Researcher: The target is a bacterial acylphosphatase.

Target sequence: MVRRVSAYYSGMVQGVGFRFTAESIAGDLGVRGWVKNLRDGRVEIVAEAEEGALKDFLGRIEQSLSRYIRDADVKWQEPTGEFSEFRIAF

Starting minibinder: DIEEEVEEVAEEFLLDLKDFIYFRKMKGLKLTLSALRWFMNDFLKRLAENYSPSVVIEIEIKIQALFKLLSKFFNDDDEEYEDEEERRRKKQ

In silico complex, binder last:
């Protein structure tokens, strides 16, 4: 079943390869959406995929970047089907 | 003001470059001219989707000048290197 997440990561999360790591994992798992740096220092992800792939995606992000993440605010949402790829956004 | 916007984008480029270098370090990948060229082209593509042609042209000029300076610190034979991790993923 396709699911959607909206996630905000706080901590020392910018300048540590977060967005490129997320893009790489998304490519491996077929996750669609985007990741971007926010002006307040957080990283935001919006992602859609089959539920198992999406959980794997979030888990791999945390495993890879846990030392930089102070807090993660993850909300599960109804999918929109709007994404055709995963990209790093401005 | 185009000059102010170009300066802000140039600062953002340097932060994005730091982010990319850190990403490759975390993956155990060395920074090669091929990887740097990919990153710069990718940044310019994303910039063109979000900024006017005038801003993009000015940033491209700065990026090309920086690439020329940085290339002096790389081995010439690394220019066509594709990392083994990306080759492995493409085979799957």
């Amino acid at each position: 079943m396709v699911r959607r997440v909206s996630a905000y990561y706080s901590g020392m999360v910018q300048g540590v390869g977060f967005r490129f790591t997320a893009e790489s994992i998304a490519g491996d798992l077929g996750v669609r959406g985007w990741v971007k740096n926010l002006r307040d220092g957080r990283v935001e992800i919006v992602a859609e995929a089959e539920e198992g792939a999406l959980k794997d995606f979030l888990g791999r992000i945390e495993q890879s970047l846990s030392r930089y993440i102070r807090d993660a605010d993850v909300k599960w949402q109804e999918p929109t089907g709007e994404f055709s790829e995963f990209r790093i956004a401005f | 003001d185009i000059e102010e916007e170009v300066e802000e984008v140039a600062e953002e480029f340097l932060l994005d470059l730091k982010d990319f270098i850190y990403f490759r370090k975390m993956k155990g990948l060395k920074l090669t001219l091929s990887a740097l060229r990919w990153f710069m082209n990718d940044f310019l593509k994303r910039l063109a989707e979000n900024y006017s042609p005038s801003v993009v042209i000015e940033i491209e000029i700065k990026i090309q000048a920086l690439f020329k300076l940085l290339s002096k610190f790389f081995n010439d034979d690394d220019e066509e290197y594709e990392d083994e991790e990306e080759r492995r993923r493409k085979k799957q």

Modeller: All structures and binding effects here are computed, not measured, and may be mistaken.

Researcher: The first variant is I21V/R46Q. The binder's I21 has no steady contact with the target, while R46 lies against target I88 and F90. What happens?

Modeller: It underperforms the starting design by a wide margin in silico, so neither mutation stays. Q46 hydrogen-bonds to the backbone of target I88 but leaves F90, and V21 makes no lasting contact. The cost could come from that shift or from weaker packing within the binder, and this pair cannot tell us which.

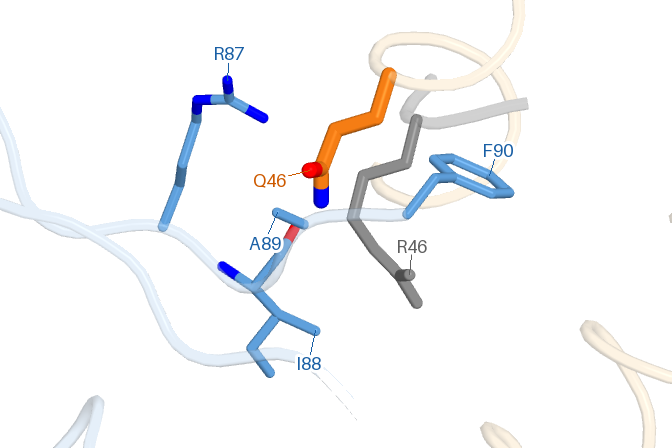
R46Q beside target R87, I88, A89 and F90, with the old side chain gray, the new one orange and the target's residues blue. Only one of the repeated predictions is pictured each time, with dashes for its possible hydrogen bonds; the discussion ignores those that don't recur across predictions.

Researcher: What about F23V/M26F? In the binder's first helix, F23 rests on target F20, T21 and S24, and M26 grazes V16, T21, S64 and L65.

Modeller: Predicted affinity is far lower, and the binder cannot be placed with confidence. Valine may be too small to cover the helical surface under F23, or the new ring at 26 may not fit. The starting design remains the running best.

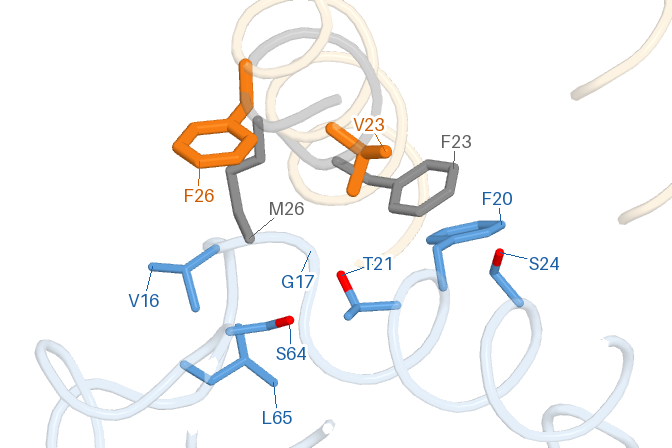
F23V/M26F with target V16, F20, T21, S24, S64 and L65.

Researcher: D16Q/R46Q pairs the same glutamine at 46 with a change to binder D16, which forms a salt bridge with target R19.

Modeller: This comes out ahead in the prediction and becomes the running best. Q16 only brushes target R19, F20 and I88, but binder E12 takes over the salt bridge. Q46 bonds to the I88 backbone while keeping contact with F90. Binder K18 also settles against target G15, and binder D19 bonds to that glycine's backbone. Neither mutation can be credited alone, though Q46 is evidently workable, which casts some suspicion on I21V earlier.

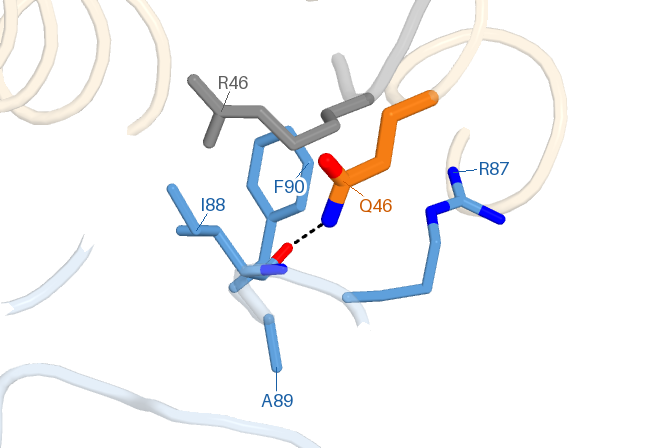
R46Q next to target R87, I88, A89 and F90.

Researcher: On that background, how does L47F fare? L47, in the binder's second helix, sits against target F90.

Modeller: It falls far behind in the prediction and is dropped. F47 still meets F90, but binder Q46 loses its backbone hydrogen bond, and binder D42 ends up near the like-charged target E23. The larger ring probably crowds this spot and shifts the helix.

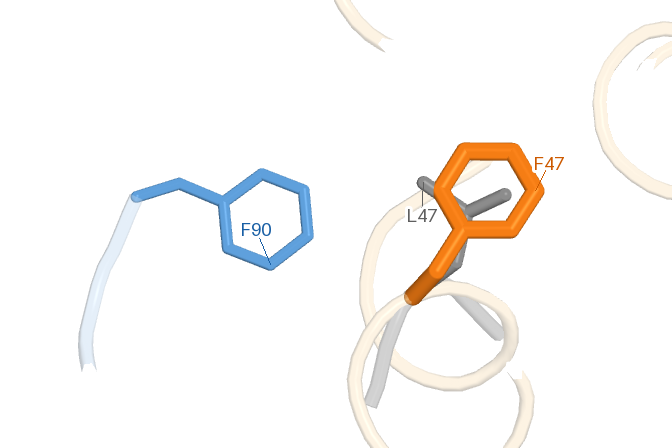
L47F with target F90.

Researcher: Next is F20V/F43L. The binder's F20 lies against the target's own F20, and F43 against target F90.

Modeller: The variant underperforms badly in silico, so both phenylalanines stay. V20 and L43 reach the same partners and binder R89 joins in on target F20, but Q46 loses its bond to the I88 backbone. Smaller side chains likely bury less of the target's rings, although the two mutations cannot be separated.

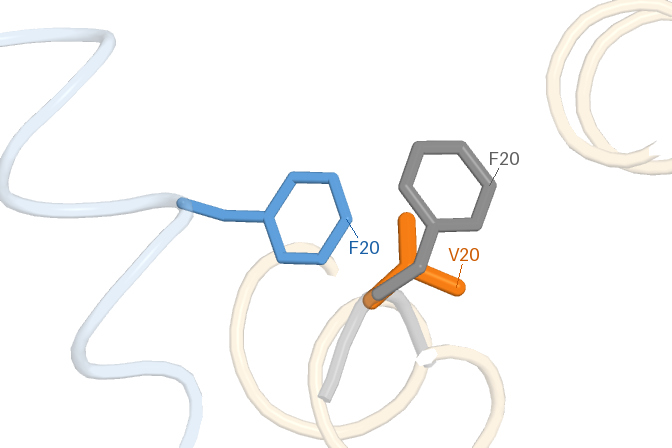
F20V with the target's F20.

Researcher: And R89H? R89, in the binder's fourth helix, has a salt bridge to target E23.

Modeller: Predicted affinity is essentially unchanged, and the running best stands. H89 has no persistent target contact, so that salt bridge appears to contribute little.

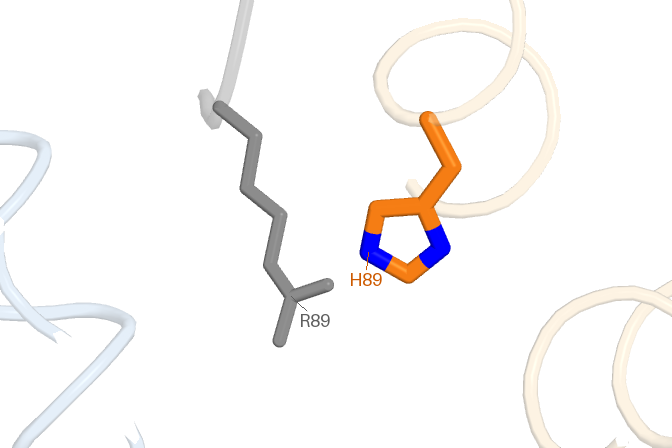
R89H, with the old binder laid onto the new pose and no target residue near enough to draw.

Researcher: What does D19Y do? Binder D19 hydrogen-bonds to the backbone of target G15, V16 and G17, touches G17 and F20, and forms a salt bridge with R19.

Modeller: Predicted affinity is much lower, with no reliable binding pose, and the mutation is discarded. A small carboxylate suits a loop that offers backbone NH groups beside an arginine. Tyrosine lacks the charge and is probably too bulky to sit there.

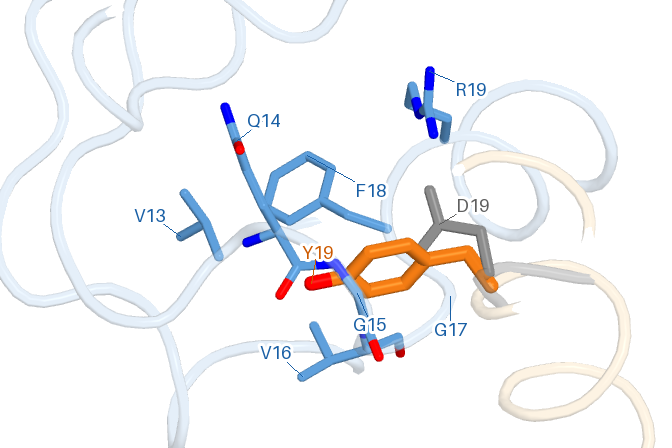
D19Y laid onto the earlier design's pose, by the target stretch from V13 to R19.

Researcher: Consider D1S/L47V. The binder's D1 has no regular target contact, and L47 is the leucine on target F90.

Modeller: It comes out about level in the prediction and is not kept. S1 makes no steady contact, and V47 only skims F90, which binder V9 now also touches. Binder D19 and Q46 lose their bonds to the G15 and I88 backbones, while binder D42 and E49 approach the like-charged target E23 and E85. Position 47 seems to tolerate shrinking better than growing. Since the Q46 bond goes here without clear cost, its loss probably doesn't explain the earlier setbacks by itself.

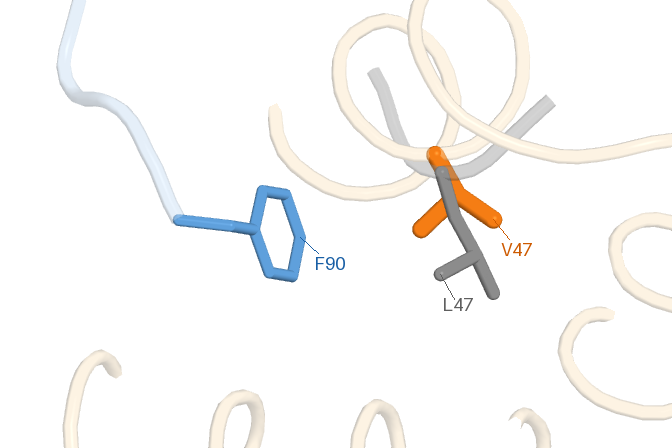
L47V with target F90.

Researcher: How about N50L/D83F? Binder N50 just reaches target F90, and D83 sits in a loop with no steady target contact.

Modeller: It underperforms in silico and is set aside. L50 gets no more than a light touch on F90, and F83 finds no partner. Binder R89 loses its bridge to target E23, but R89H tolerated that, so the contacts don't explain the drop.

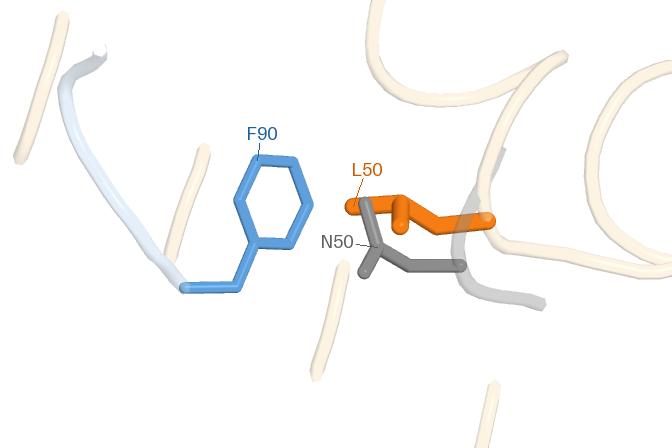
N50L with target F90.

Researcher: Then K27Y/R89D. The binder's K27 is in slight contact with target S24, and R89 pairs with target E23.

Modeller: This one comes out behind in the prediction, leaving the running best unchanged. Y27 merely brushes target T21, and D89 holds no contact. Histidine was tolerated at 89, so the cost more likely comes from adding negative charge there or from the tyrosine.

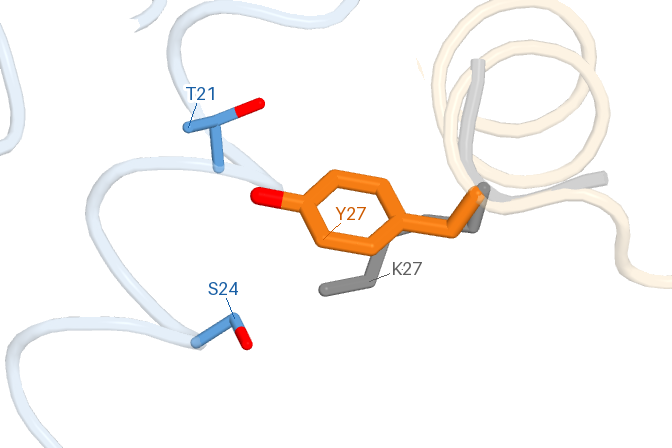
K27Y with target T21 and S24.

Researcher: What of E12H/Y22M? Binder E12 bridges to target R19 and touches F90. Y22 lies against target V16 and Y68 and hydrogen-bonds to Y68.

Modeller: Predicted affinity is lower, and both are dropped. H12 keeps F90 but loses the salt bridge, and M22 keeps V16 but loses Y68. Binder Q16 sits closer to target R19 and F20, apparently without making up the difference. Either loss could be responsible.

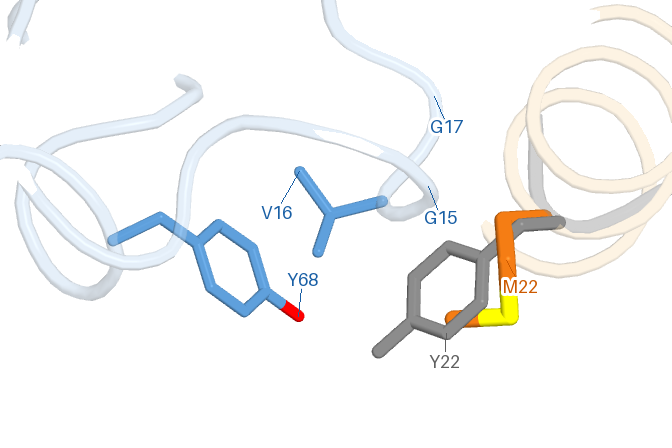
Y22M with target G15, V16, G17 and Y68.

Researcher: D19T/Y22V changes the binder aspartate held by the target's G15 to G17 loop and R19, along with the tyrosine on V16 and Y68.

Modeller: It lands far behind in the prediction, without a trustworthy pose, and is not carried forward. Threonine is small but uncharged, and valine is probably too short to reach Y68. Together with D19Y, this suggests that 19 needs its carboxylate, though Y22V may share the blame.

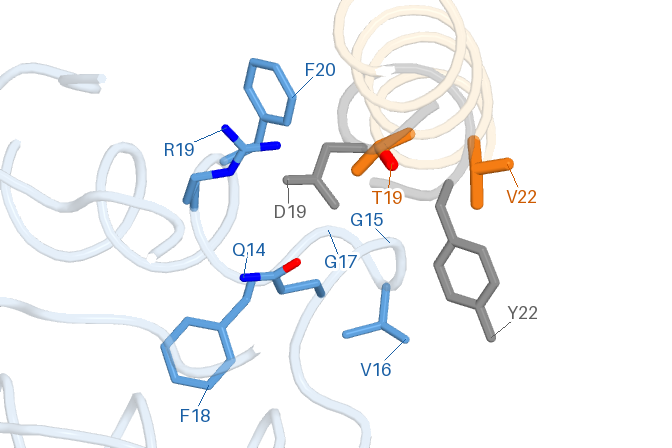
D19T/Y22V by the target stretch from Q14 to F20.

Researcher: And Q46H/E49R? Binder Q46 bonds to the backbone of target I88 and touches F90, while E49 forms a salt bridge with target R87.

Modeller: The variant performs about the same in silico, so the running best holds. H46 keeps both contacts and also lies against R87, hydrogen-bonding to it. R49 pairs with target E85 but sits near the like-charged R87, which binder D42 now bridges. The gains and losses may simply cancel.

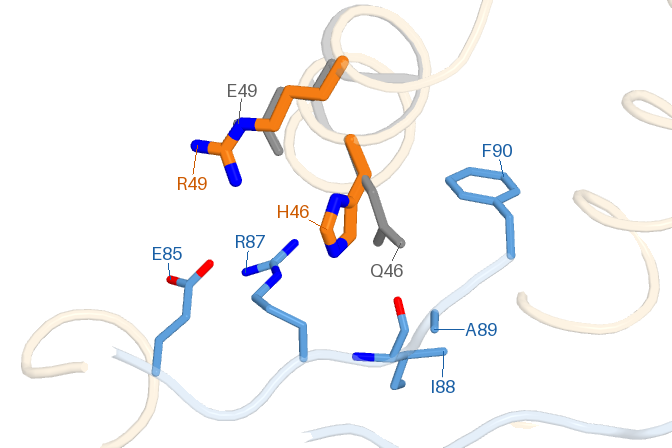
Q46H/E49R with target E85, R87, I88, A89 and F90.

Researcher: What does F23D do to the binder position that covers target F20, T21 and S24?

Modeller: Predicted affinity is sharply lower, so F23 stays. D23 touches only target F20. This lone mutation, in line with F23V/M26F, suggests that the patch needs a large nonpolar side chain.

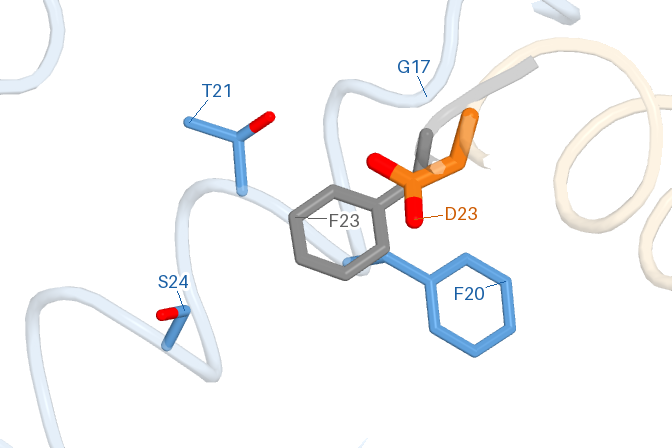
F23D with target G17, F20, T21 and S24.

Researcher: How does L15S fare? L15, in the binder's first helix, makes only glancing contact with target R19.

Modeller: It outperforms the running best in silico and replaces it. S15 hydrogen-bonds to R19 through both backbone and side chain. Binder D19 now also lies against R19 and bonds to its backbone, and binder Q16 rests on target I88. The bridge from binder R89 to target E23 disappears. A small hydroxyl likely gives the arginine both room and a polar partner, which leucine could not.

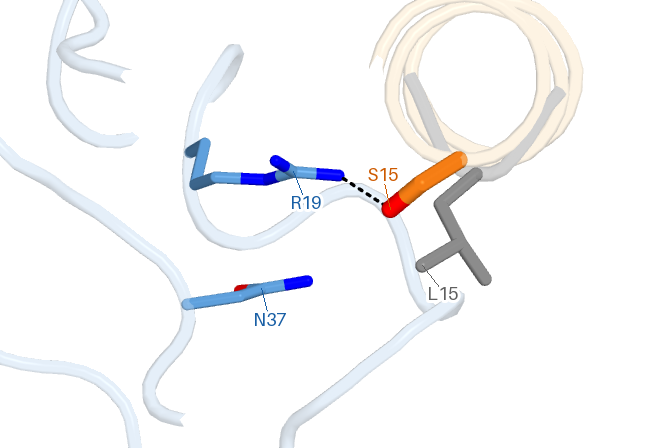
L15S with target R19 and N37.

Researcher: With S15 in place, what about D42R/N50E? Neither of these residues in the binder's second helix now has a steady target contact.

Modeller: The pair comes out ahead in the prediction and is kept. R42 forms a salt bridge with target E23. E50 forms one with target R87 and lies against F90, and binder Q46 also settles on R87. Matching the target's charges probably explains the gain, though neither mutation is tested alone.

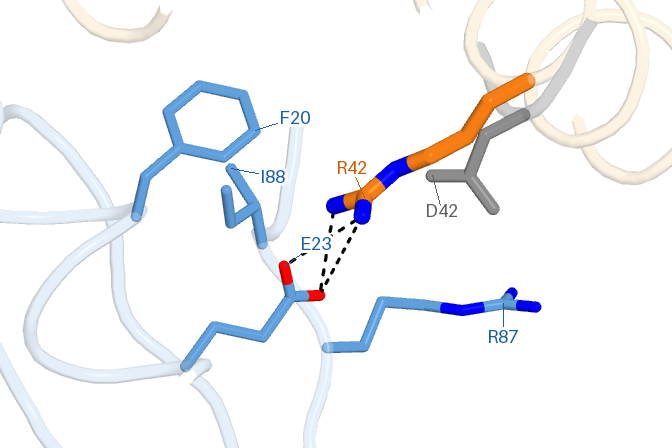
D42R with target F20, E23, R87 and I88.

Researcher: Which design is best overall?

Modeller: The one carrying L15S/D16Q/D42R/R46Q/N50E. Its predicted affinity is far higher than the starting design's, and its interface is modelled with confidence.

Final sequence: DIEEEVEEVAEEFLSQLKDFIYFRKMKGLKLTLSALRWFMNRFLKQLAEEYSPSVVIEIEIKIQALFKLLSKFFNDDDEEYEDEEERRRKKQ

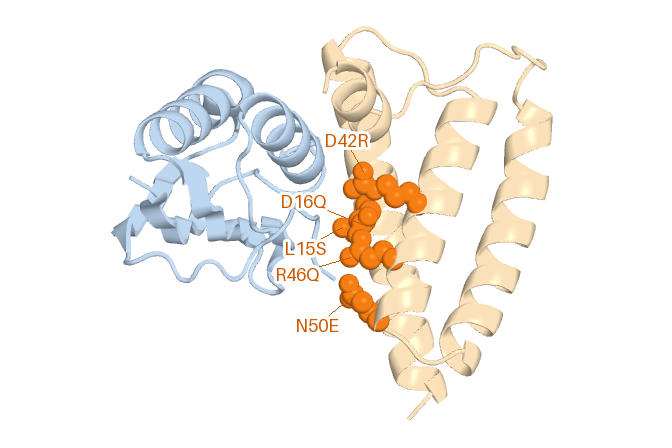
The whole final complex, with the target pale blue, the binder pale orange and the side chains that differ from the start as orange spheres.

Researcher: So what does this target want from a binder?

Modeller: At the target's G15 to R19 stretch, the predictions favor a small carboxylate, binder D19, flanked by partners for R19: a small hydroxyl at 15 and an acid at 12. They favor aromatic cover nearby, with binder F23 over target F20, T21 and S24, binder F20 and F39 on target F20, and Y22 reaching V16 and Y68. Target F90 is met by binder F43, Y51 and a modest aliphatic side chain at 47, while glutamine or histidine at 46 can bond to the I88 backbone. Around these, the predictions favor a positive charge at 42 facing target E23 and acids at 49 and 50 facing R87. The evidence is firmest for 15, 19, 23 and 47, which have mutations tested alone.

The predictions argue against replacing D19, putting a small or charged residue at 23, or forcing a ring into 47. Less certainly, they disfavor trimming the other interface aromatics and adding hydrophobic bulk where it finds little to touch.